A binder for this site on thioredoxin from Sporolactobacillus laevolacticus has a chemical problem to solve. The surface is largely loops, where a tryptophan, a proline and stretches of backbone lie among acidic and basic side chains. Covering the nonpolar parts displaces water, so any polar group buried along the way needs a new partner.

Target sequence: MKAIETTEQFQQLISSPKTIMVKFETNWCPDCKRLNMYIDDIIKDFDFEWYSNDRDQFPKLGEDYQVLGIPSLLAFKNGEKIAHLRADDQTPDDIRAYLNTIEA

The starting design is a 78-residue minibinder: NNHSISSAEVRRILRALRRLLRDLYRRLRREGISVERSFDVLWEAFMAFARQYSDEEKRELYEEYKAFERRQREEYNQ

Predicted starting complex, target first:
């Protein structure tokens, strides 16, 4: 999963007409570590493009999109947030159900 | 085991966080702010507080924040 490196890159990515998934996380968070143990097995079954965003590195992005917990899985299309899941307390099945609701 | 998680400094930092969260939550609730909106404010306060500490310390602080959130939601639902 490619990491967001600049705010400009983020804005360019989310303007895509295709759905872009962004995982908001931090390197130190235990809930993020737990998600990362299994999320790659889940996302390979879906046709989304994925990026990771370090909420410590880009705190304003987290604030602007109301990321009030980590990890969080946000979907963007045409410059707009179209879906949002706070994932710190979700099961793998919950995450699959969430991804199934999102337009590619 | 005790080298990374039981130091006196970590305990002092955890006490400071608990005091911050308790005092802020009480004030917000006393001012009539909803439980959910209060936790929005507490999350941002936690992130700001934790930013100054190491990743190891942030992990401990996060667990304390989660424990605080759980306790307050349980009390509210009683």
């Amino acid at each position: 999963m490619k990491a967001i490196e600049t705010t400009e890159q983020f804005q360019q990515l989310i303007s895509s007409p295709k759905t872009i998934m962004v995982k908001f996380e931090t390197n130190w968070c235990p809930d993020c570590k737990r998600l990362n143990m299994y999320i790659d097995d889940i996302i390979k079954d879906f046709d989304f493009e994925w990026y990771s965003n370090d909420r410590d590195q880009f705190p304003k992005l987290g604030e602007d999109y109301q990321v009030l917990g980590i990890p969080s899985l946000l979907a963007f299309k045409n410059g707009e947030k179209i879906a949002h899941l706070r994932a710190d307390d979700q099961t793998p099945d919950d995450i699959r159900a969430y991804l199934n609701t999102i337009e590619a | 085991n005790n080298h990374s998680i039981s130091s006196a400094e970590v305990r002092r930092i955890l006490r400071a966080l608990r005091r911050l969260l308790r005092d802020l939550y009480r004030r917000l609730r006393r001012e009539g702010i909803s439980v959910e909106r209060s936790f929005d404010v507490l999350w941002e306060a936690f992130m700001a507080f934790a930013r100054q500490y190491s990743d190891e310390e942030k992990r401990e602080l996060y667990e304390e924040y989660k424990a605080f959130e759980r306790r307050q939601r349980e009390e509210y639902n009683q």

All structures and binding effects described here are computed, and none has been measured. Mutations are always in the binder, whose second and third helices face the target. Each round is compared with the working design, the best one up to that point.

## Round 1

M47 in helix 2 rests against the target's R55, while K58 in helix 3 lies on the target's W28 and forms a salt bridge with its D56. If the M47E/K58F variant were made, would it lose grip on the target?

Prediction: Yes, its grip loosens greatly.

No reliable bound arrangement emerges, and the starting design stays. Lysine offers both a hydrocarbon stem for the tryptophan and a charge for the aspartate. Phenylalanine lacks that charge, and E47 may also be repelled by D56.

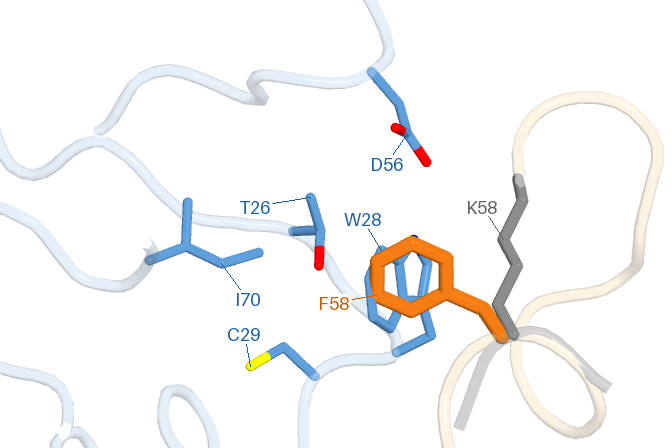
K58F overlaid on the earlier pose near target W28 and D56, with the old side chain gray, the new one orange and target residues blue. Each close-up shows one of several predicted models, with close polar atoms joined by dashes; only those that persist from model to model count as bonds in the text.

## Round 2

E44 in helix 2 pairs with the target's R55 but also sits near its like-charged E63. K58 still spans target W28 and D56. In which direction, if any, does E44R/K58L move binding?

Prediction: Downward; binding deteriorates sharply.

The variant cannot be placed with confidence and is dropped. Arginine might suit the target's E63, but it would face R55 with the same charge, and leucine cannot pair with D56.

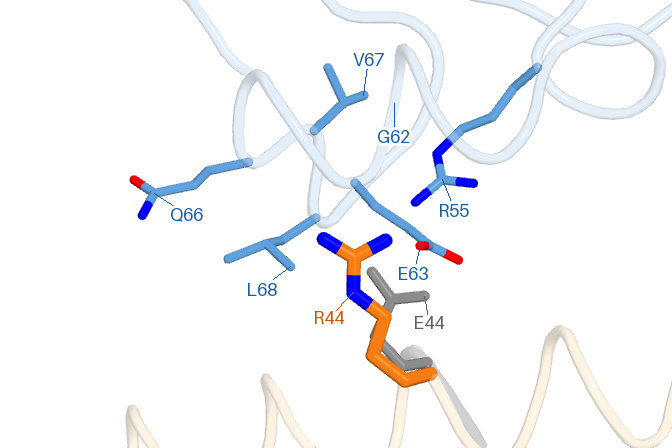
E44R superimposed on the earlier pose, with target R55, E63 and L68.

## Round 3

Y62 in helix 3 covers the target's W28, C29, P30 and D31, hydrogen bonding to D31 and to the backbone of I70. E69 forms a salt bridge with target R86. Does Y62R/E69Q render the binder less effective?

Prediction: Yes, much less effective.

The binder shifts to a different pose. R62 now touches the target's P59 and like-charged K60 and pairs with its E63, while Q69 meets target D56. Losing the tyrosine plausibly removes an anchor, though its effect is not isolated. The starting design stands.

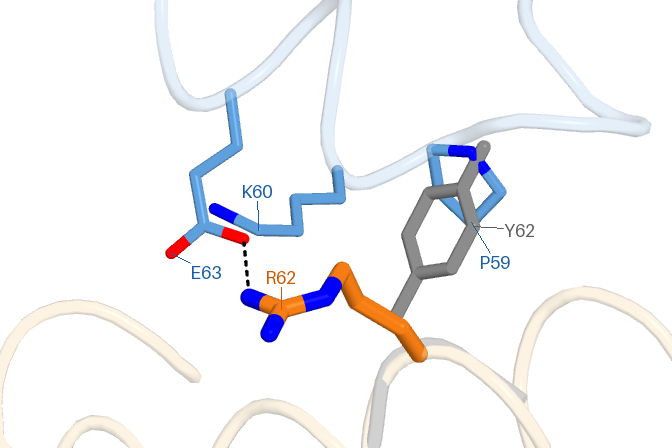
Y62R near target P59, K60 and E63, with the old binder laid onto the new pose.

## Round 4

Y62V/E69V puts valine in place of both the tyrosine on the target's W28–D31 segment and the glutamate paired with target R86. Does it raise binding?

Prediction: It doesn't; it lowers it substantially.

With no dependable pose, the variant is set aside. Valine is probably too short to cover the segment, and its side chain makes no hydrogen bonds. It is also a poor helix former.

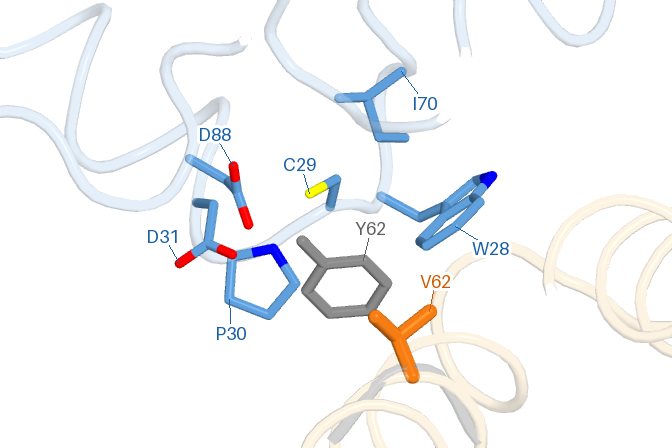
Y62V placed on the earlier pose, with target W28, P30, D31 and I70.

## Round 5

W43 in helix 2 lies along the target's L68, G69 and I70 and hydrogen bonds to the backbone of V67. D55 in helix 3 touches target W28. Does W43R/D55E weaken or strengthen binding?

Prediction: It weakens it severely.

The complex is too uncertain to read, and neither mutation is kept. Arginine would bring a charge onto a mostly nonpolar loop, a likelier problem than the longer acid at 55.

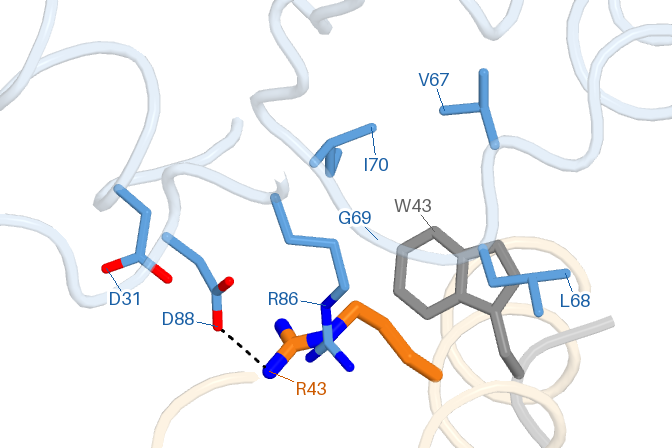
W43R beside target V67, L68, G69 and I70.

## Round 6

K58 and Y62, a helical turn apart, both touch the target's W28, and they make polar links to its D56 and D31 respectively. Is K58M/Y62I worse at binding than the working design?

Prediction: Yes, it is far worse.

No convincing complex forms, so the design is unchanged. Both replacements are hydrophobic, and neither can satisfy those aspartates. Nonpolar surface alone seems insufficient here.

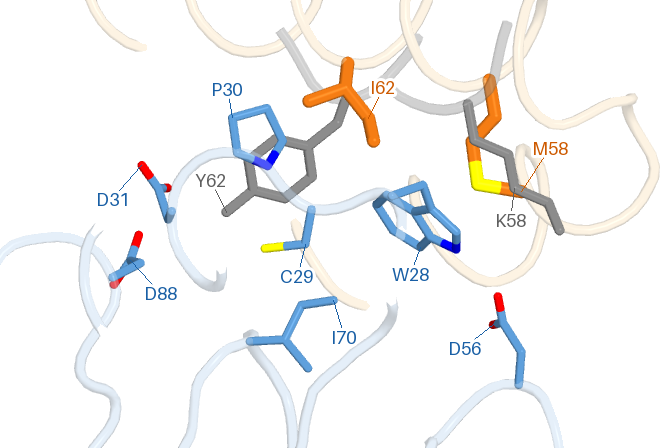
K58M and Y62I with target W28, P30, D31 and D56.

## Round 7

W43 covers the target's L68–I70 loop, and F46, also in helix 2, leans on target W28. Would W43M/F46L lose grip on the target?

Prediction: Yes, its grip loosens considerably.

M43 reaches only G69, L46 has no lasting contact, and the salt bridge from binder E44 to target R55 disappears. The smaller side chains apparently cannot fill the space that the rings occupied. The variant is discarded.

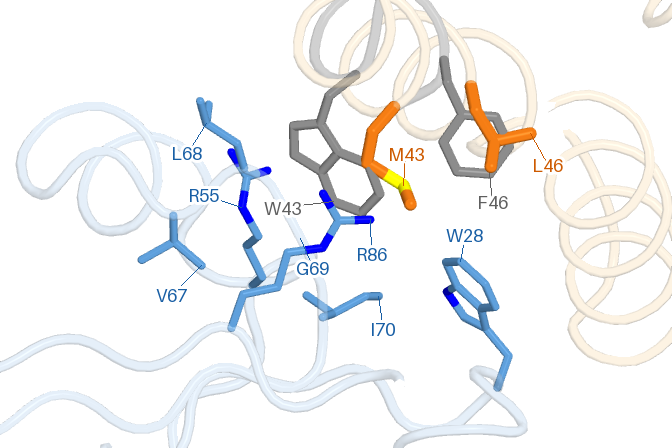
W43M and F46L with target W28, L68, G69 and I70.

## Round 8

W43 has its loop packing and its hydrogen bond to the backbone of target V67, while the binder's E63 in helix 3 touches target P30. Which way, if any, does W43F/E63D move binding?

Prediction: Upward; binding improves.

F43 keeps the target's L68, G69 and I70 and adds R55, although it cannot make the hydrogen bond. D63 only grazes P30, and binder M47 gains contact with target W28. A smaller ring may let helix 2 settle more snugly, but the two mutations are not tested apart. Both enter the working design.

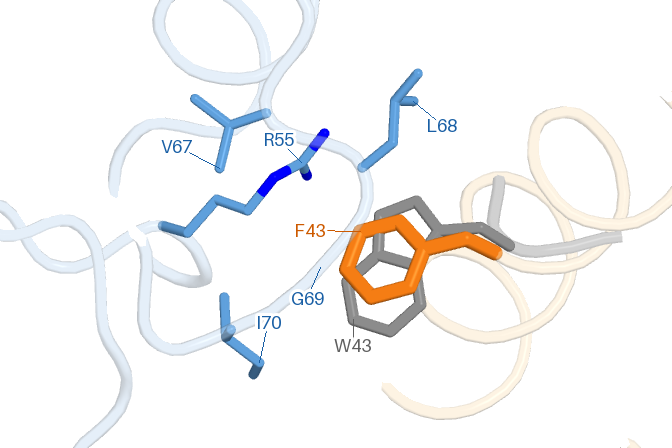
W43F among target R55, V67, L68, G69 and I70.

## Round 9

L20 in helix 1 has no persistent contact with the target. R59 in helix 3 touches target P30 and, in the working design, lies near the positive K33. Does L20H/R59A make the binder less effective?

Prediction: No, more effective.

A59 still meets P30, H20 stays off the interface, and binder D55 gains a hydrogen bond to target N27. Alanine favors helices and removes the repulsion with K33, which may explain the gain. The contacts say nothing about a role for H20. Both mutations carry forward.

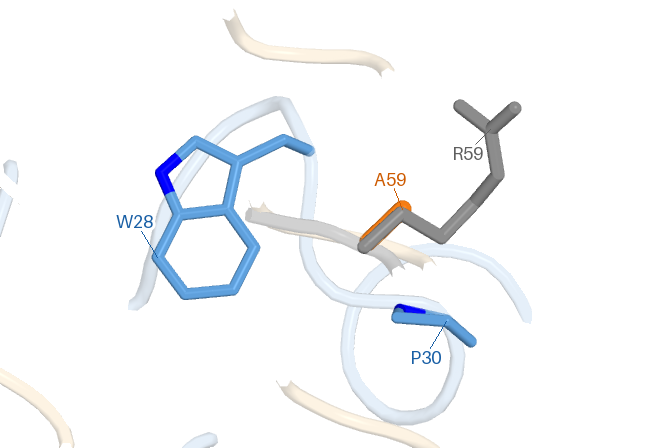
R59A next to target W28 and P30.

## Round 10

K58E/Y62I changes the lysine that spans target W28 and D56 and the tyrosine that covers W28–D31. Does it raise binding?

Prediction: It doesn't; it lowers it steeply.

The modelling finds no trustworthy pose, and the round 9 design remains. Glutamate would turn attraction to D56 into repulsion, and isoleucine again lacks tyrosine's ring and hydroxyl.

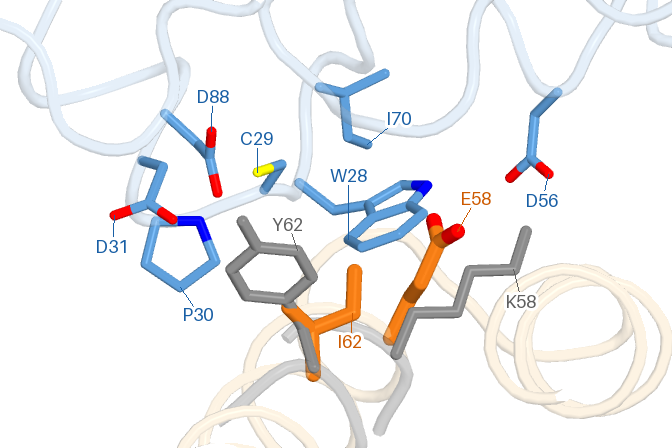
K58E and Y62I overlaid on the earlier pose, with target W28, D31, D56 and I70.

## Round 11

E44 pairs with the target's R55, sits near its E63 and now also touches its L68. D55 contacts target W28 and hydrogen bonds to N27. Does E44H/D55G weaken or strengthen binding?

Prediction: It weakens it greatly.

H44 hydrogen bonds to R55 and rests against E63, while G55 hardly reaches W28. Binder F43 regains a contact with R55 that had lapsed, and binder K66 pairs with target D31 and is no longer close to R86. These gains seem not to repay the lost salt bridge at 44 and a glycine that may loosen helix 3. The variant is not kept.

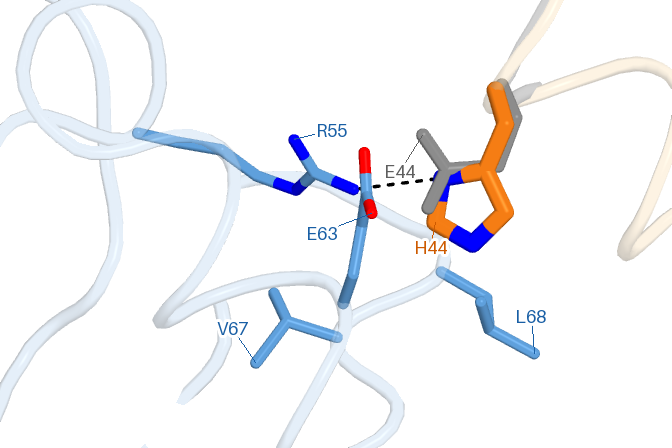
E44H with target R55, E63, V67 and L68.

## Round 12

E44 and K58 form salt bridges with neighboring target residues, R55 and D56, and also touch L68 and W28 respectively. Is E44V/K58M worse at binding than the working design?

Prediction: Yes, it is much worse.

Its placement is uncertain, and it is dropped. Both bridges become impossible at once, which would leave the target's charged pair facing nonpolar side chains.

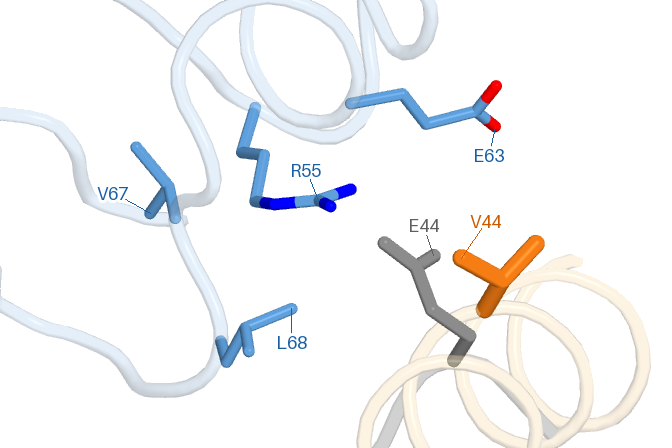
E44V near target R55, E63 and L68.

## Round 13

F39 in helix 2 makes no regular contact with the target, and E69 pairs with target R86. Would F39M/E69Q lose grip?

Prediction: No, its grip tightens.

Neither new residue holds a contact, but binder D40 now forms a salt bridge with R86. Binder M47 also reaches target D56, and binder K66 is no longer near the like-charged R86. Neutralizing position 69 may free R86 for D40, or M39 may adjust the binder's internal packing. Both mutations are kept. This also points to Y62 as the likelier cause of the losses in rounds 3 and 4.

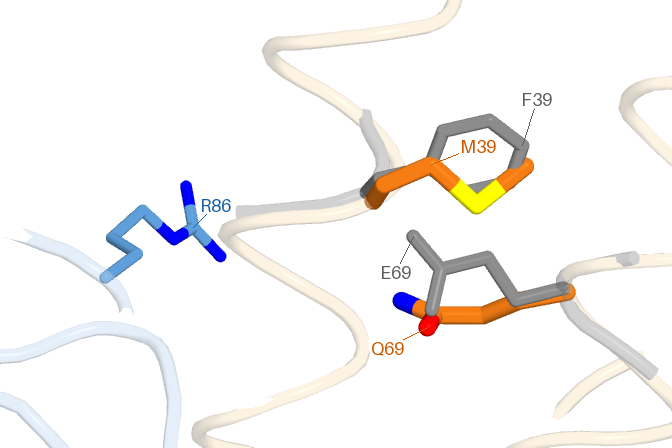
E69Q and F39M, shown with target R86.

## Round 14

L14 in helix 1 lies off the interface, while E44 pairs with target R55, touches L68 and sits near E63. In which direction, if any, does L14S/E44L move binding?

Prediction: Downward; binding deteriorates badly.

No well-defined complex results, so the round 13 design stays. Leucine cannot neutralize R55, and serine at 14 may weaken the binder's own core. Either could be responsible.

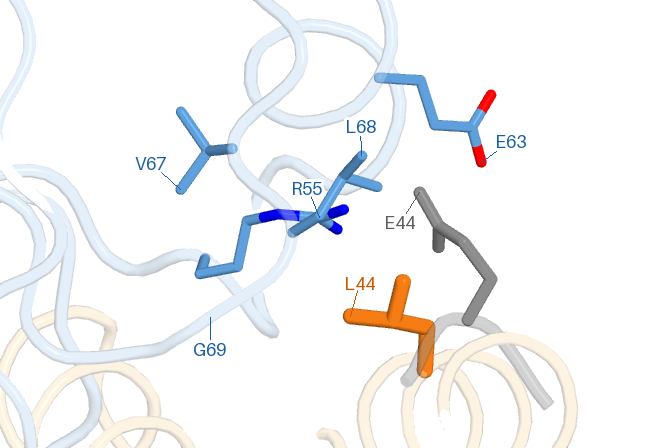
E44L superimposed on the earlier pose, with target R55, E63 and L68.

## Round 15

F43 sits against the target's R55 and L68–I70. D55 touches target W28, though it no longer bonds to N27. Does F43W/D55V render the binder less effective?

Prediction: Yes, far less effective.

The binder finds no secure position, and the variant is rejected. Tryptophan was accommodated in the starting design, so suspicion falls on valine, which may disturb helix 3. The larger ring could also fit the revised interface less well.

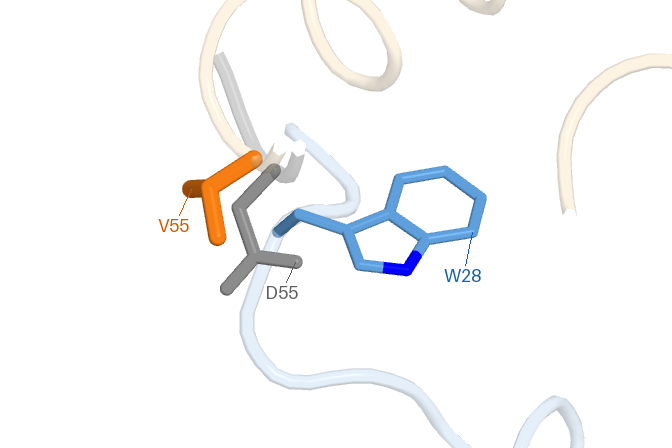
D55V placed on the earlier pose beside target W28.

## Round 16

Neither L14 in helix 1 nor E56 in helix 3 has a sustained contact with the target. Does L14S/E56N raise binding?

Prediction: It doesn't; it lowers it greatly.

The pose is again unreliable, and the working design is unchanged. Interface contacts do not explain this result. L14S also appears in round 14, which suggests damage to the fold, although asparagine is itself a weak helix former.

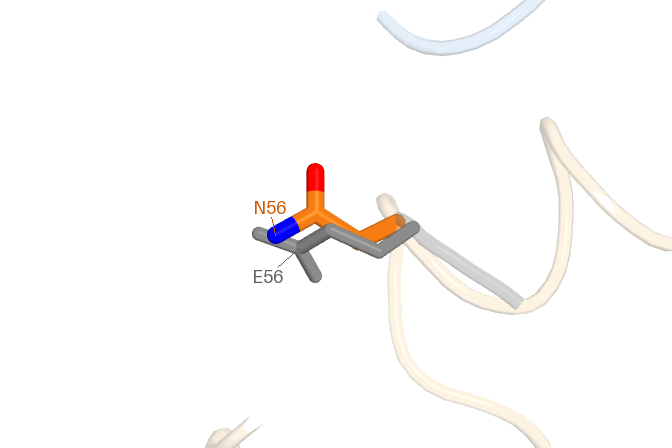
E56N overlaid on the earlier pose, with no target residue near enough to draw.

## What this target wants

The best design is that of round 13, carrying L20H/F39M/W43F/R59A/E63D/E69Q. It has a confidently modelled interface and is predicted to bind far better than the start.

Final sequence: NNHSISSAEVRRILRALRRHLRDLYRRLRREGISVERSMDVLFEAFMAFARQYSDEEKAELYDEYKAFQRRQREEYNQ

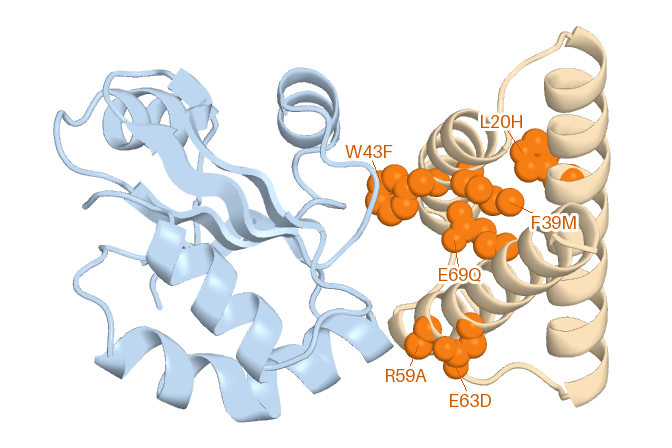
The whole final complex, with the target pale blue, the binder pale orange and side chains that differ from the start as orange spheres.

The predictions favor aromatic packing flanked by matched charges, though mutations always come in pairs, so individual roles are inferred. Binder Y62 supplies a ring for the target's W28–D31 segment and hydrogen bonds to D31 and the I70 backbone. Phenylalanine at 43 suits the target's L68–I70 loop, while binder F46, M47, D55 and K58 surround target W28. A small, uncharged residue at 59 is enough for target P30.

The favored charges are binder E44 for target R55, K58 for D56, D40 for R86 and K66 for D88. With D40 serving R86, position 69 can be neutral.

The predictions argue against removing the ring at 43 or 62, neutralizing or reversing the charges at 44 and 58, and putting glycine or valine at 55. They also caution against serine at 14, where leucine probably supports the fold that holds the interface in place.